The target is a MarR family DNA-binding transcriptional regulator from Methanobrevibacter.

Target sequence: MIEKSVIIPEHVNYLMTLIKSYEAHFRKNVGSIDINIGEIPILLAIYADEGLNQIDLVKKFHVTEANISKTTKNLLLKDLILKKIDSENNTKKLLFLTEKGQEVSVRLLTFFDEWKEEIKGDISNDEMYAFAKTLEKLYINSQKSF

Starting minibinder: ESRPGRLFRIYREFFDYLQTPPGREAFEVMLALVRLANEEDGEGLTEDELKRRATFVGFGFYMVMYLAMP

A model of the two together, with the target as the first chain:
């Protein structure tokens, strides 16, 4: 039982089950890639915006400098990223992907797309759109002042 | 637009969204769900590890919601 005195509503349990299914699918389908789940968002952030430095990552991810330093060191050791000195400021090192890092990033993004298609299954685009519209109505209602 | 290019753009949009005030609020909800799921498994992740896992999971859900958009 997740909480001693609280009955978990069935729909909340669906969300937790989706999270666990997503992570299990990742480990099953891309476990041969030498990268940890915690490293993936950092790698993809560098893929999305090459030339970031470690301080930029600390700000963007709201984690400790020690955590970013450890993660970037691991990515460097795995030959997924590299550092280049900033031509305008020799005290800054900028982060870029290696060719291997680019290939891994593409494979990881493809995994997300493949998982999305698997859980969509035969749910129609109209049904997905209706879900999104209902969610929008809930959001609009939630913004009304009491 | 190539498949890798499209997926790259979608991730960039997601990551940029997380930097906005509404995106930070949505992230806190995802972090709470990931924290709850982590307690059930008993793994003992640090707060930094939970945040990165929440980003990873959040992108998965973002991809699903992308299907519902025109």

All structures and binding outcomes here come from computation, and none has been measured.

## Variant 1: F8K

Q: After F8K, does the binder attach to the target better than before?

A: Yes, it is predicted to attach far better. In the binder's first helix, Phe8 lies against target Tyr47 and Ala48. Lysine keeps both contacts and adds a hydrogen bond to the Tyr47 backbone, while binder Tyr11 and Arg12 gain contacts nearby. A flexible chain with a polar tip may suit this spot better than a ring. F8K is carried forward.

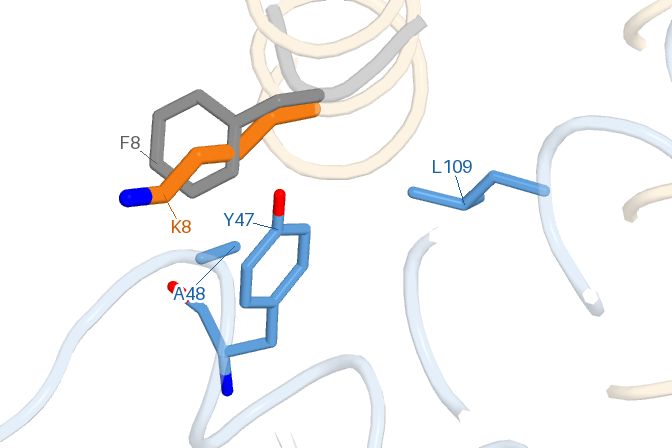
F8K beside target Tyr47 and Ala48, with the old side chain gray, the new one orange and target residues blue. Each close-up shows one of several predicted models, with close polar atoms joined by dashes; the discussion ignores those that don't recur across predictions.

## Variant 2: A37I

Q: Which binds more tightly, the A37I variant or the best design so far?

A: The best design so far does, in the prediction. Ala37, in the binder's second helix, only grazes target Met16, whereas isoleucine rests against Met16, Ile19 and Lys20. The added contact does not explain the setback, and Ala37 stays.

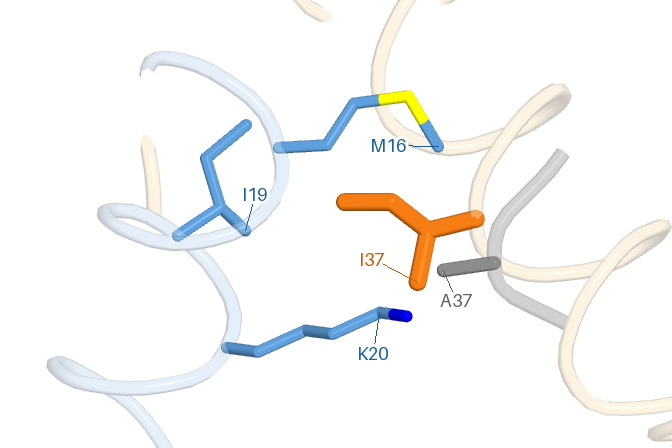
A37I with target Met16, Ile19 and Lys20.

## Variant 3: M63G

Q: Does M63G make a stronger binder, a weaker binder or no change?

A: A weaker binder is predicted. Met63, in the binder's third helix, lies across target Phe112, Asp113 and Lys116, and glycine leaves only faint contact there. Losing that coverage probably matters, and glycine may also destabilize the helix. Met63 stays.

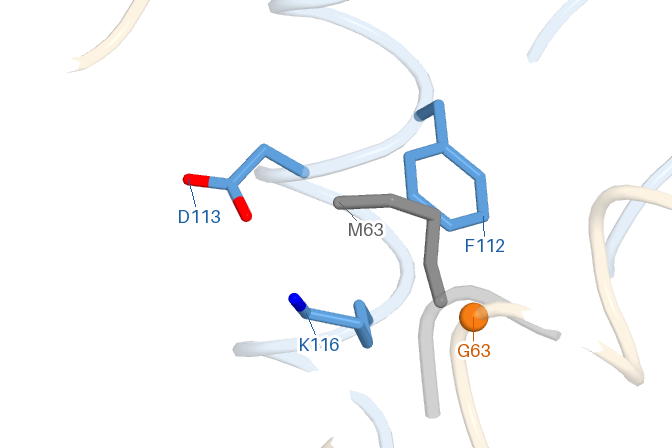
M63G with target Phe112, Asp113 and Lys116.

## Variant 4: L67D

Q: Could L67D give the binder a tighter hold on the target?

A: No, the modelled hold stays similar. Leu67, late in the binder's third helix, leans on target Lys116. Aspartate forms a salt bridge with that lysine but also approaches the negative target Glu117, so attraction and repulsion may cancel. The variant is set aside.

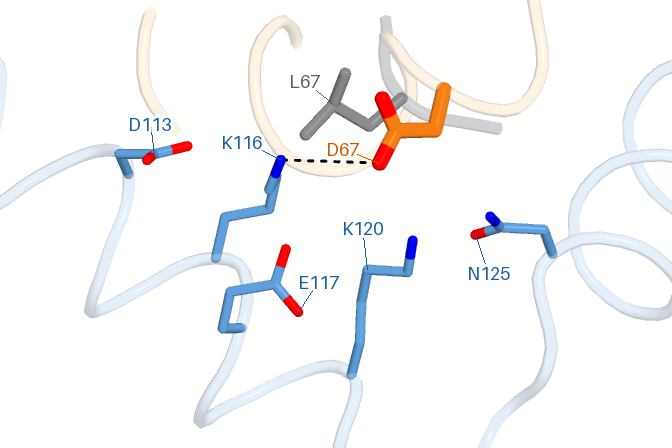
L67D with target Lys116, Glu117 and Lys120.

## Variant 5: K51M

Q: Does K51M improve the binder's affinity for the target?

A: No, predicted affinity drops sharply. Lys51, in the binder's third helix, donates a hydrogen bond to the backbone of target His62 and touches Val63. Methionine reaches both residues but cannot make that bond, a likely cause of the drop. Binder Lys8 also loses its bond to target Tyr47. Lys51 stays.

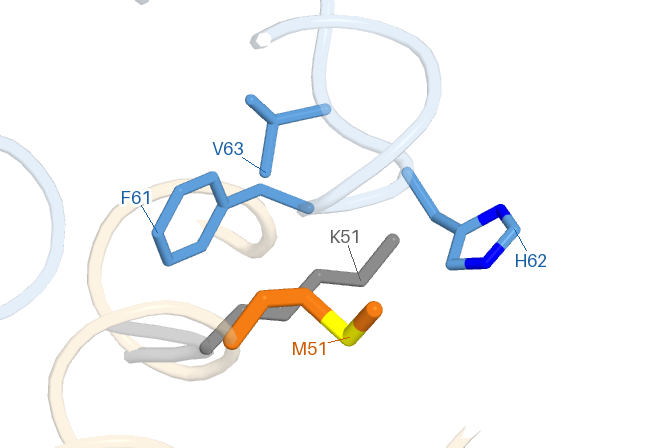
K51M with target Phe61, His62 and Val63.

## Variant 6: E40M, F59M and M63E

Q: With E40M, F59M and M63E together, does the binder attach better?

A: No, it is predicted to attach far less well. In the binder's second helix, Met40 trades the glutamate's salt bridge with target Lys20 for contact with Ile2. In the third, Met59 meets target Pro41 and Leu44 where phenylalanine met Leu109 and Phe112. Binder Glu63 keeps the methionine's contact with target Lys116 but loses Phe112 and Asp113. Any of these losses could contribute, and none of the substitutions is kept.

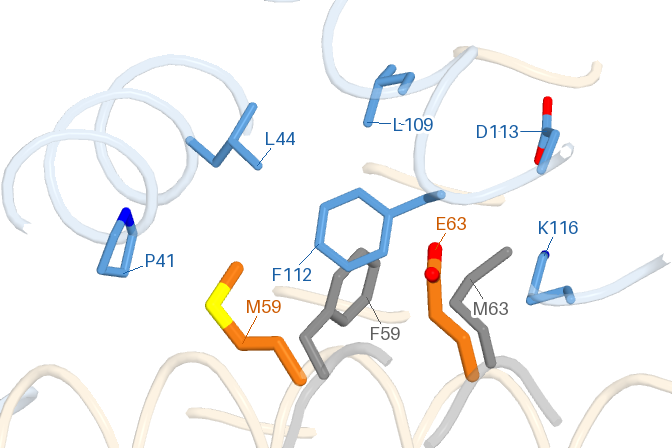
M63E and F59M with target Pro41, Leu44, Leu109, Phe112 and Lys116.

## Variant 7: L33K

Q: Between the L33K variant and the best design so far, which binds more tightly?

A: Neither, as their predicted binding looks equivalent. Leu33, in the binder's second helix, touches target Ile19, while lysine finds no lasting partner. This hydrophobic contact seems to contribute little, though Leu33 is retained.

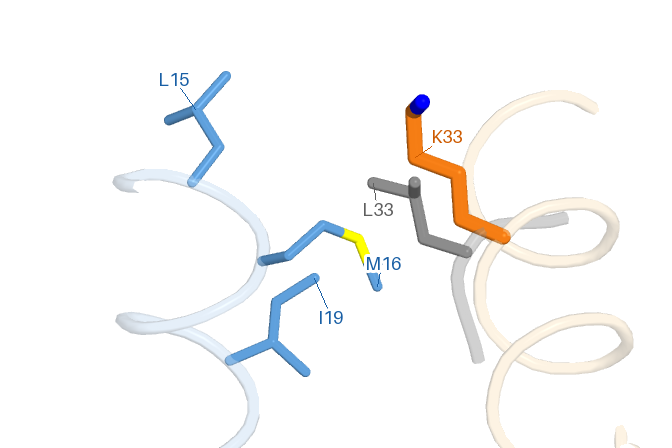
L33K with target Leu15, Met16 and Ile19.

## Variant 8: F15L

Q: Where does F15L belong: stronger binder, weaker binder or no change?

A: Stronger binder, according to the prediction. Phe15, in the binder's first helix, contacts target Ala45, Lys60 and Phe61. Leucine keeps Ala45 and Phe61, and the smaller hydrophobic group may fit between them more easily. Binder Lys8 loses its hydrogen bond to target Tyr47, which suggests that bond is dispensable. F15L joins F8K in the best design so far.

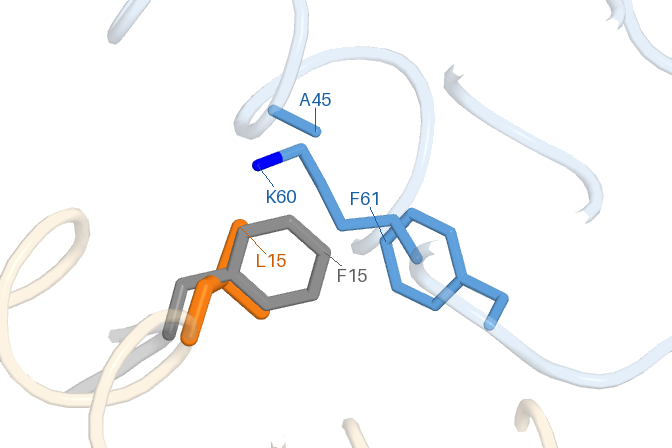
F15L with target Ala45, Lys60 and Phe61.

## Variant 9: Y11I, R52W and P70Q

Q: Could Y11I, R52W and P70Q together tighten the binder's hold?

A: No, the computed hold is much the same. In the binder's first helix, Ile11 lacks the tyrosine's hydrogen bond to the target Pro41 backbone and settles against Leu44, Tyr47 and Ala48. In the third, Trp52 gives up the arginine's bonds to target Gly38 and Thr71, still bonds to Asn67, and gains nonpolar neighbors including Phe61 and Val63. At the binder's end, Gln70 loses the proline's contact with target Tyr129. Gains and losses may balance, and the variant is set aside.

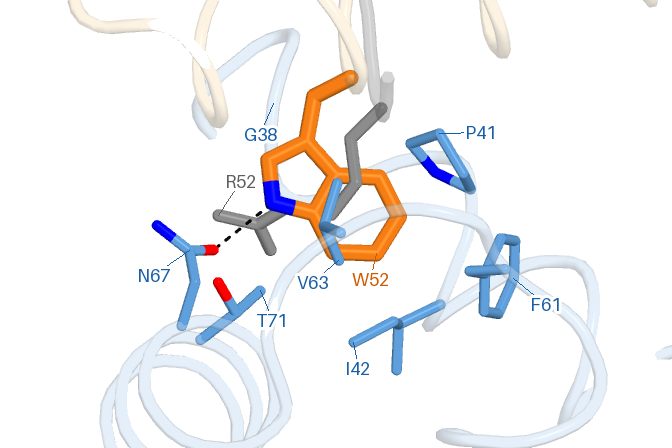
R52W with target Gly38, Ile42, Phe61, Val63 and Asn67.

## Variant 10: L67D

Q: With F15L now in place, does L67D improve affinity?

A: No, predicted affinity is steady. Binder Asp67 again replaces the leucine's contact with target Lys116 by a salt bridge, which the nearby target Glu117 may offset. The best design so far is unchanged.

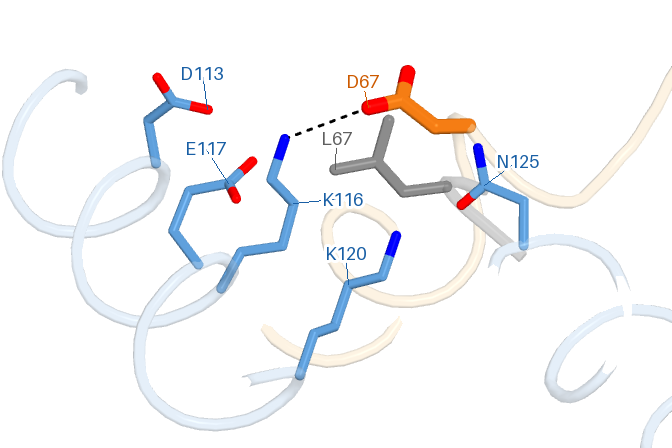
L67D with target Lys116, Glu117 and Lys120.

## Variant 11: A37I

Q: Does the design carrying F15L attach better after A37I?

A: No, it is predicted to attach about as before. Binder Ala37 skims target Met16 and Lys20, and isoleucine meets both more fully, along with Ile19. Filling this space seems to bring no benefit by itself, and the variant is set aside.

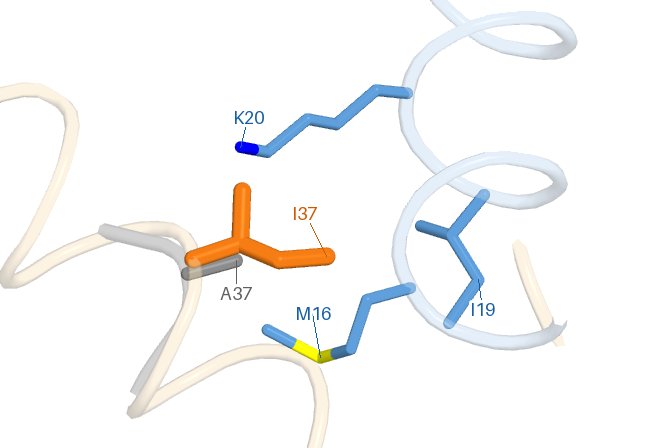
A37I with target Met16, Ile19 and Lys20.

## Variant 12: Q19R, L33V and A68R

Q: Which binds more tightly, the variant with Q19R, L33V and A68R or the best design so far?

A: The prediction favors the best design so far. Gln19, in the binder's first helix, hydrogen bonds to target His62 and the Lys60 backbone. Arginine loses both bonds and brings positive charge near that lysine. Binder Val33 keeps target Ile19 and adds Leu15. In the binder's third helix, Arg68 gives up the alanine's contact with target Met128 and only brushes Asn125 and Tyr129. Repulsion and lost contacts are plausible causes, though their effects cannot be separated. None of the substitutions is kept.

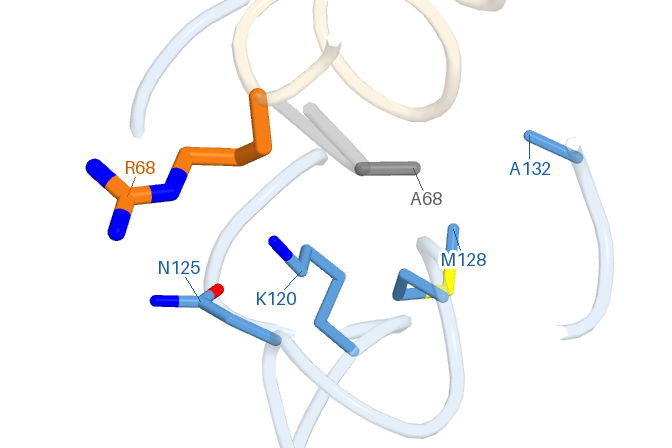
A68R with target Asn125, Met128 and Ala132.

## Variant 13: R12W, V57T and G60L

Q: Do R12W, V57T and G60L give a stronger binder, a weaker binder or no change?

A: A much weaker binder is predicted. In the binder's first helix, Trp12 touches target Ala48 and Asp49 but lacks the arginine's bond to the Ala48 backbone. In the third, Thr57 keeps target Ile19 but loses the valine's contacts with Tyr22 and Glu23. Binder Leu60 presses against target Tyr22, Phe112 and Trp115, which glycine scarcely reaches. Crowding, added polarity or the lost bond could each be responsible, and the variant is dropped.

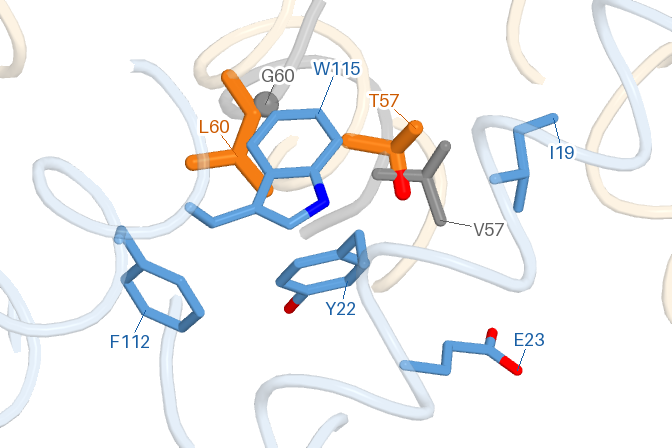
V57T and G60L with target Ile19, Tyr22, Phe112 and Trp115.

## Variant 14: F59L

Q: Could F59L give the binder a tighter hold?

A: No, the modelled hold is looser. Phe59, in the binder's third helix, spans target Leu109 and Phe112, while leucine reaches only Phe112. The larger ring appears to cover this hydrophobic patch better, and Phe59 stays.

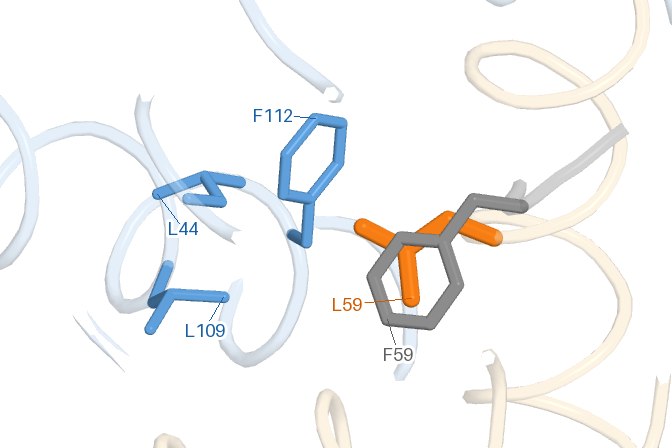
F59L with target Leu44, Leu109 and Phe112.

## Variant 15: K8W, F61A and L67V

Q: Do K8W, F61A and L67V together improve affinity?

A: No, computed affinity falls steeply. Binder Trp8 touches target Tyr47 and Ala48, as lysine does. In the binder's third helix, Ala61 loses the phenylalanine's contacts with target Leu18 and Ile19, and Val67 no longer meets target Lys116. Uncovering a hydrophobic patch and returning a ring to binder position 8 may both be costly, but neither is isolated here. The variant is dropped.

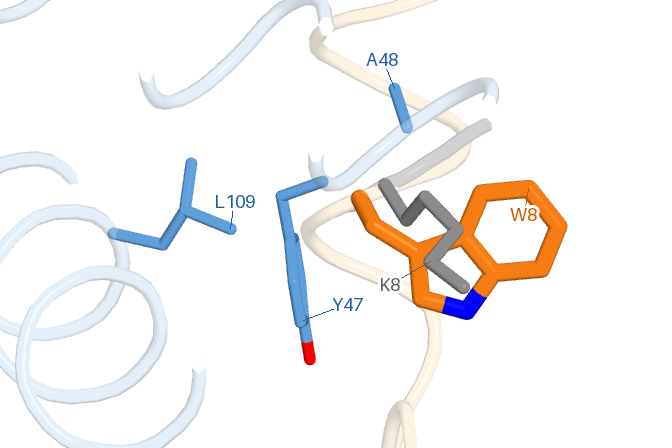
K8W with target Tyr47, Ala48 and Leu109.

## Variant 16: A37I, R52L and L67D

Q: After A37I, R52L and L67D, does the binder attach better than before?

A: Yes, it is predicted to attach better. Binder Leu52 gives up the arginine's hydrogen bonds to target Gly38, Asn67 and Thr71 and nestles among Gly38, Ile42, Phe61 and Val63. Binder Ile37 extends to target Met16, Ile19 and Lys20, while binder Asp67 now only grazes target Lys116 and Lys120. A37I and L67D each make little difference alone on this same design, which hints that leucine suits its largely nonpolar pocket. R52L is not tested alone, however, so the gain belongs to the combination. All three are carried forward.

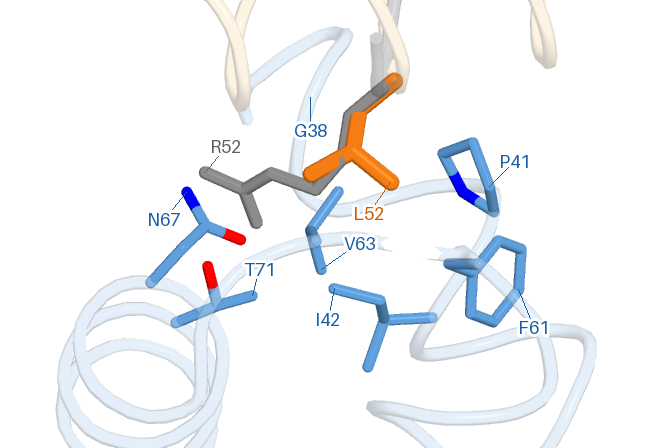
R52L with target Gly38, Ile42, Phe61 and Val63.

## Variant 17: V64P

Q: Which binds more tightly, the V64P variant or the best design so far?

A: Neither, since the predictions look alike. Val64, in the binder's third helix, touches target Trp115, Lys116 and Ile119, and proline keeps the latter two. Proline usually disrupts helices, but may be tolerated this close to the end of one. Val64 stays.

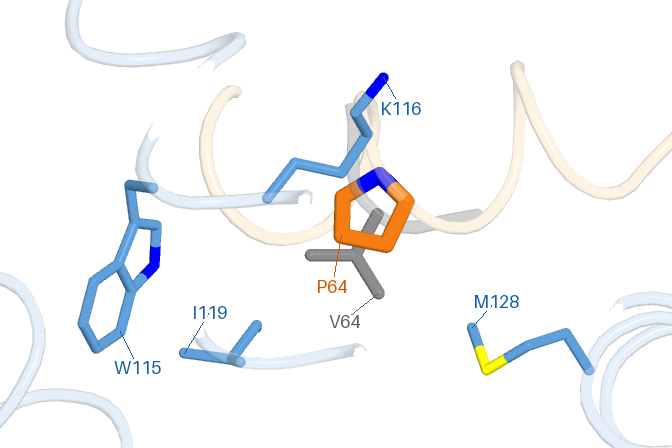
V64P with target Trp115, Lys116 and Ile119.

## Variant 18: V57L

Q: Does V57L count as a stronger binder, a weaker binder or no change?

A: No change is predicted. In the binder's third helix, leucine meets target Ile19, Tyr22 and Glu23 just as valine does. The site seems to accept a slightly larger hydrophobic group without rewarding it, and Val57 stays.

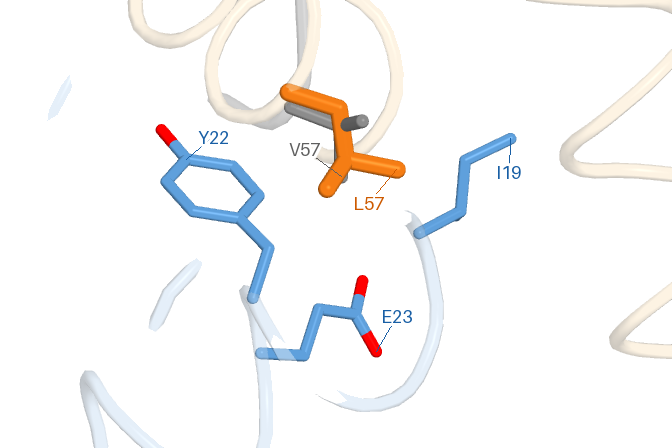
V57L with target Ile19, Tyr22 and Glu23.

## Variant 19: F61L

Q: Could F61L tighten the binder's hold on the target?

A: No, the predicted hold stays similar. Binder Phe61 lies against target Leu18 and Ile19, and leucine keeps only Leu18. A medium-sized hydrophobic side chain appears sufficient at this third-helix position. The substitution is not kept.

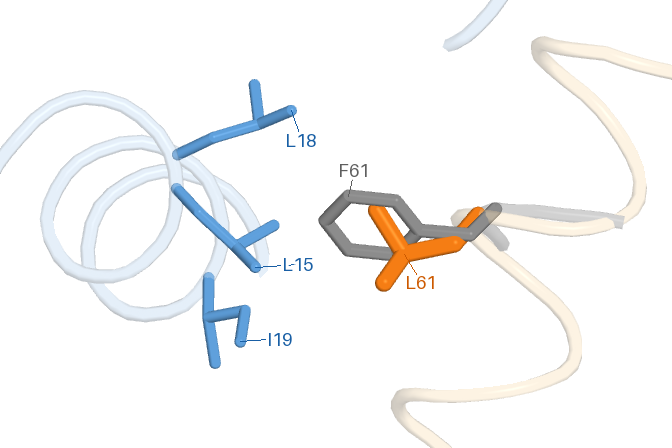
F61L with target Leu15, Leu18 and Ile19.

## The best design overall

Variant 16 ranks highest. It carries F8K, F15L, A37I, R52L and L67D, and is predicted to bind far better than the starting design, with a confidently modelled interface.

Final sequence: ESRPGRLKRIYREFLDYLQTPPGREAFEVMLALVRLINEEDGEGLTEDELKLRATFVGFGFYMVMYDAMP

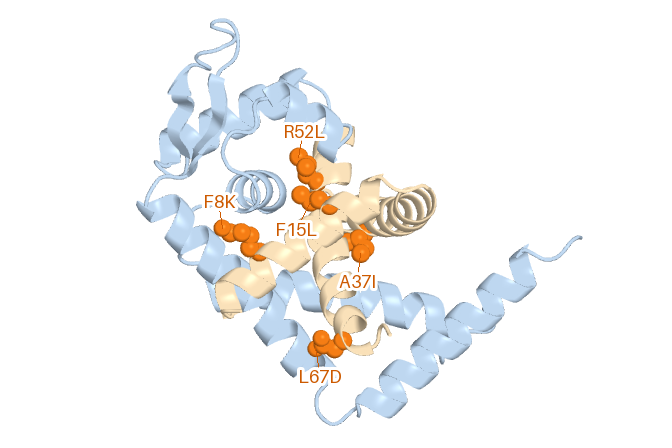
The whole final complex, with the target pale blue, the binder pale orange and the side chains that differ from the start as orange spheres.

## What this target wants from a binder

The predictions favor a hydrophobic face along the binder's third helix. That means a large ring at position 59 for target Leu109 and Phe112, methionine at 63, valine or leucine at 57, and phenylalanine or leucine at 61. Leucine at binder position 52, facing target Ile42, Phe61 and Val63, is favored in combination with A37I and L67D. Binder Phe56 and Asp48 also make extensive contact, though no variant tests them.

In the binder's first helix, the predictions prefer lysine at 8 and leucine at 15 to phenylalanine at either. They strongly favor keeping binder Lys51, which bonds to the target His62 backbone. Binder Arg12 and Gln19 make similar backbone bonds and binder Glu40 pairs with target Lys20, but the evidence for these comes only from combined substitutions. Binder positions 33, 64 and 67 tolerate the single substitutions tried.

The predictions argue against removing the polar tip of binder Lys51, shrinking Phe59 or stripping Met63 to glycine. With less certainty, they also disfavor bulk at binder position 60, alanine at 61 and positive charge beside target Lys60. An extra contact or salt bridge alone is no guarantee of better predicted binding.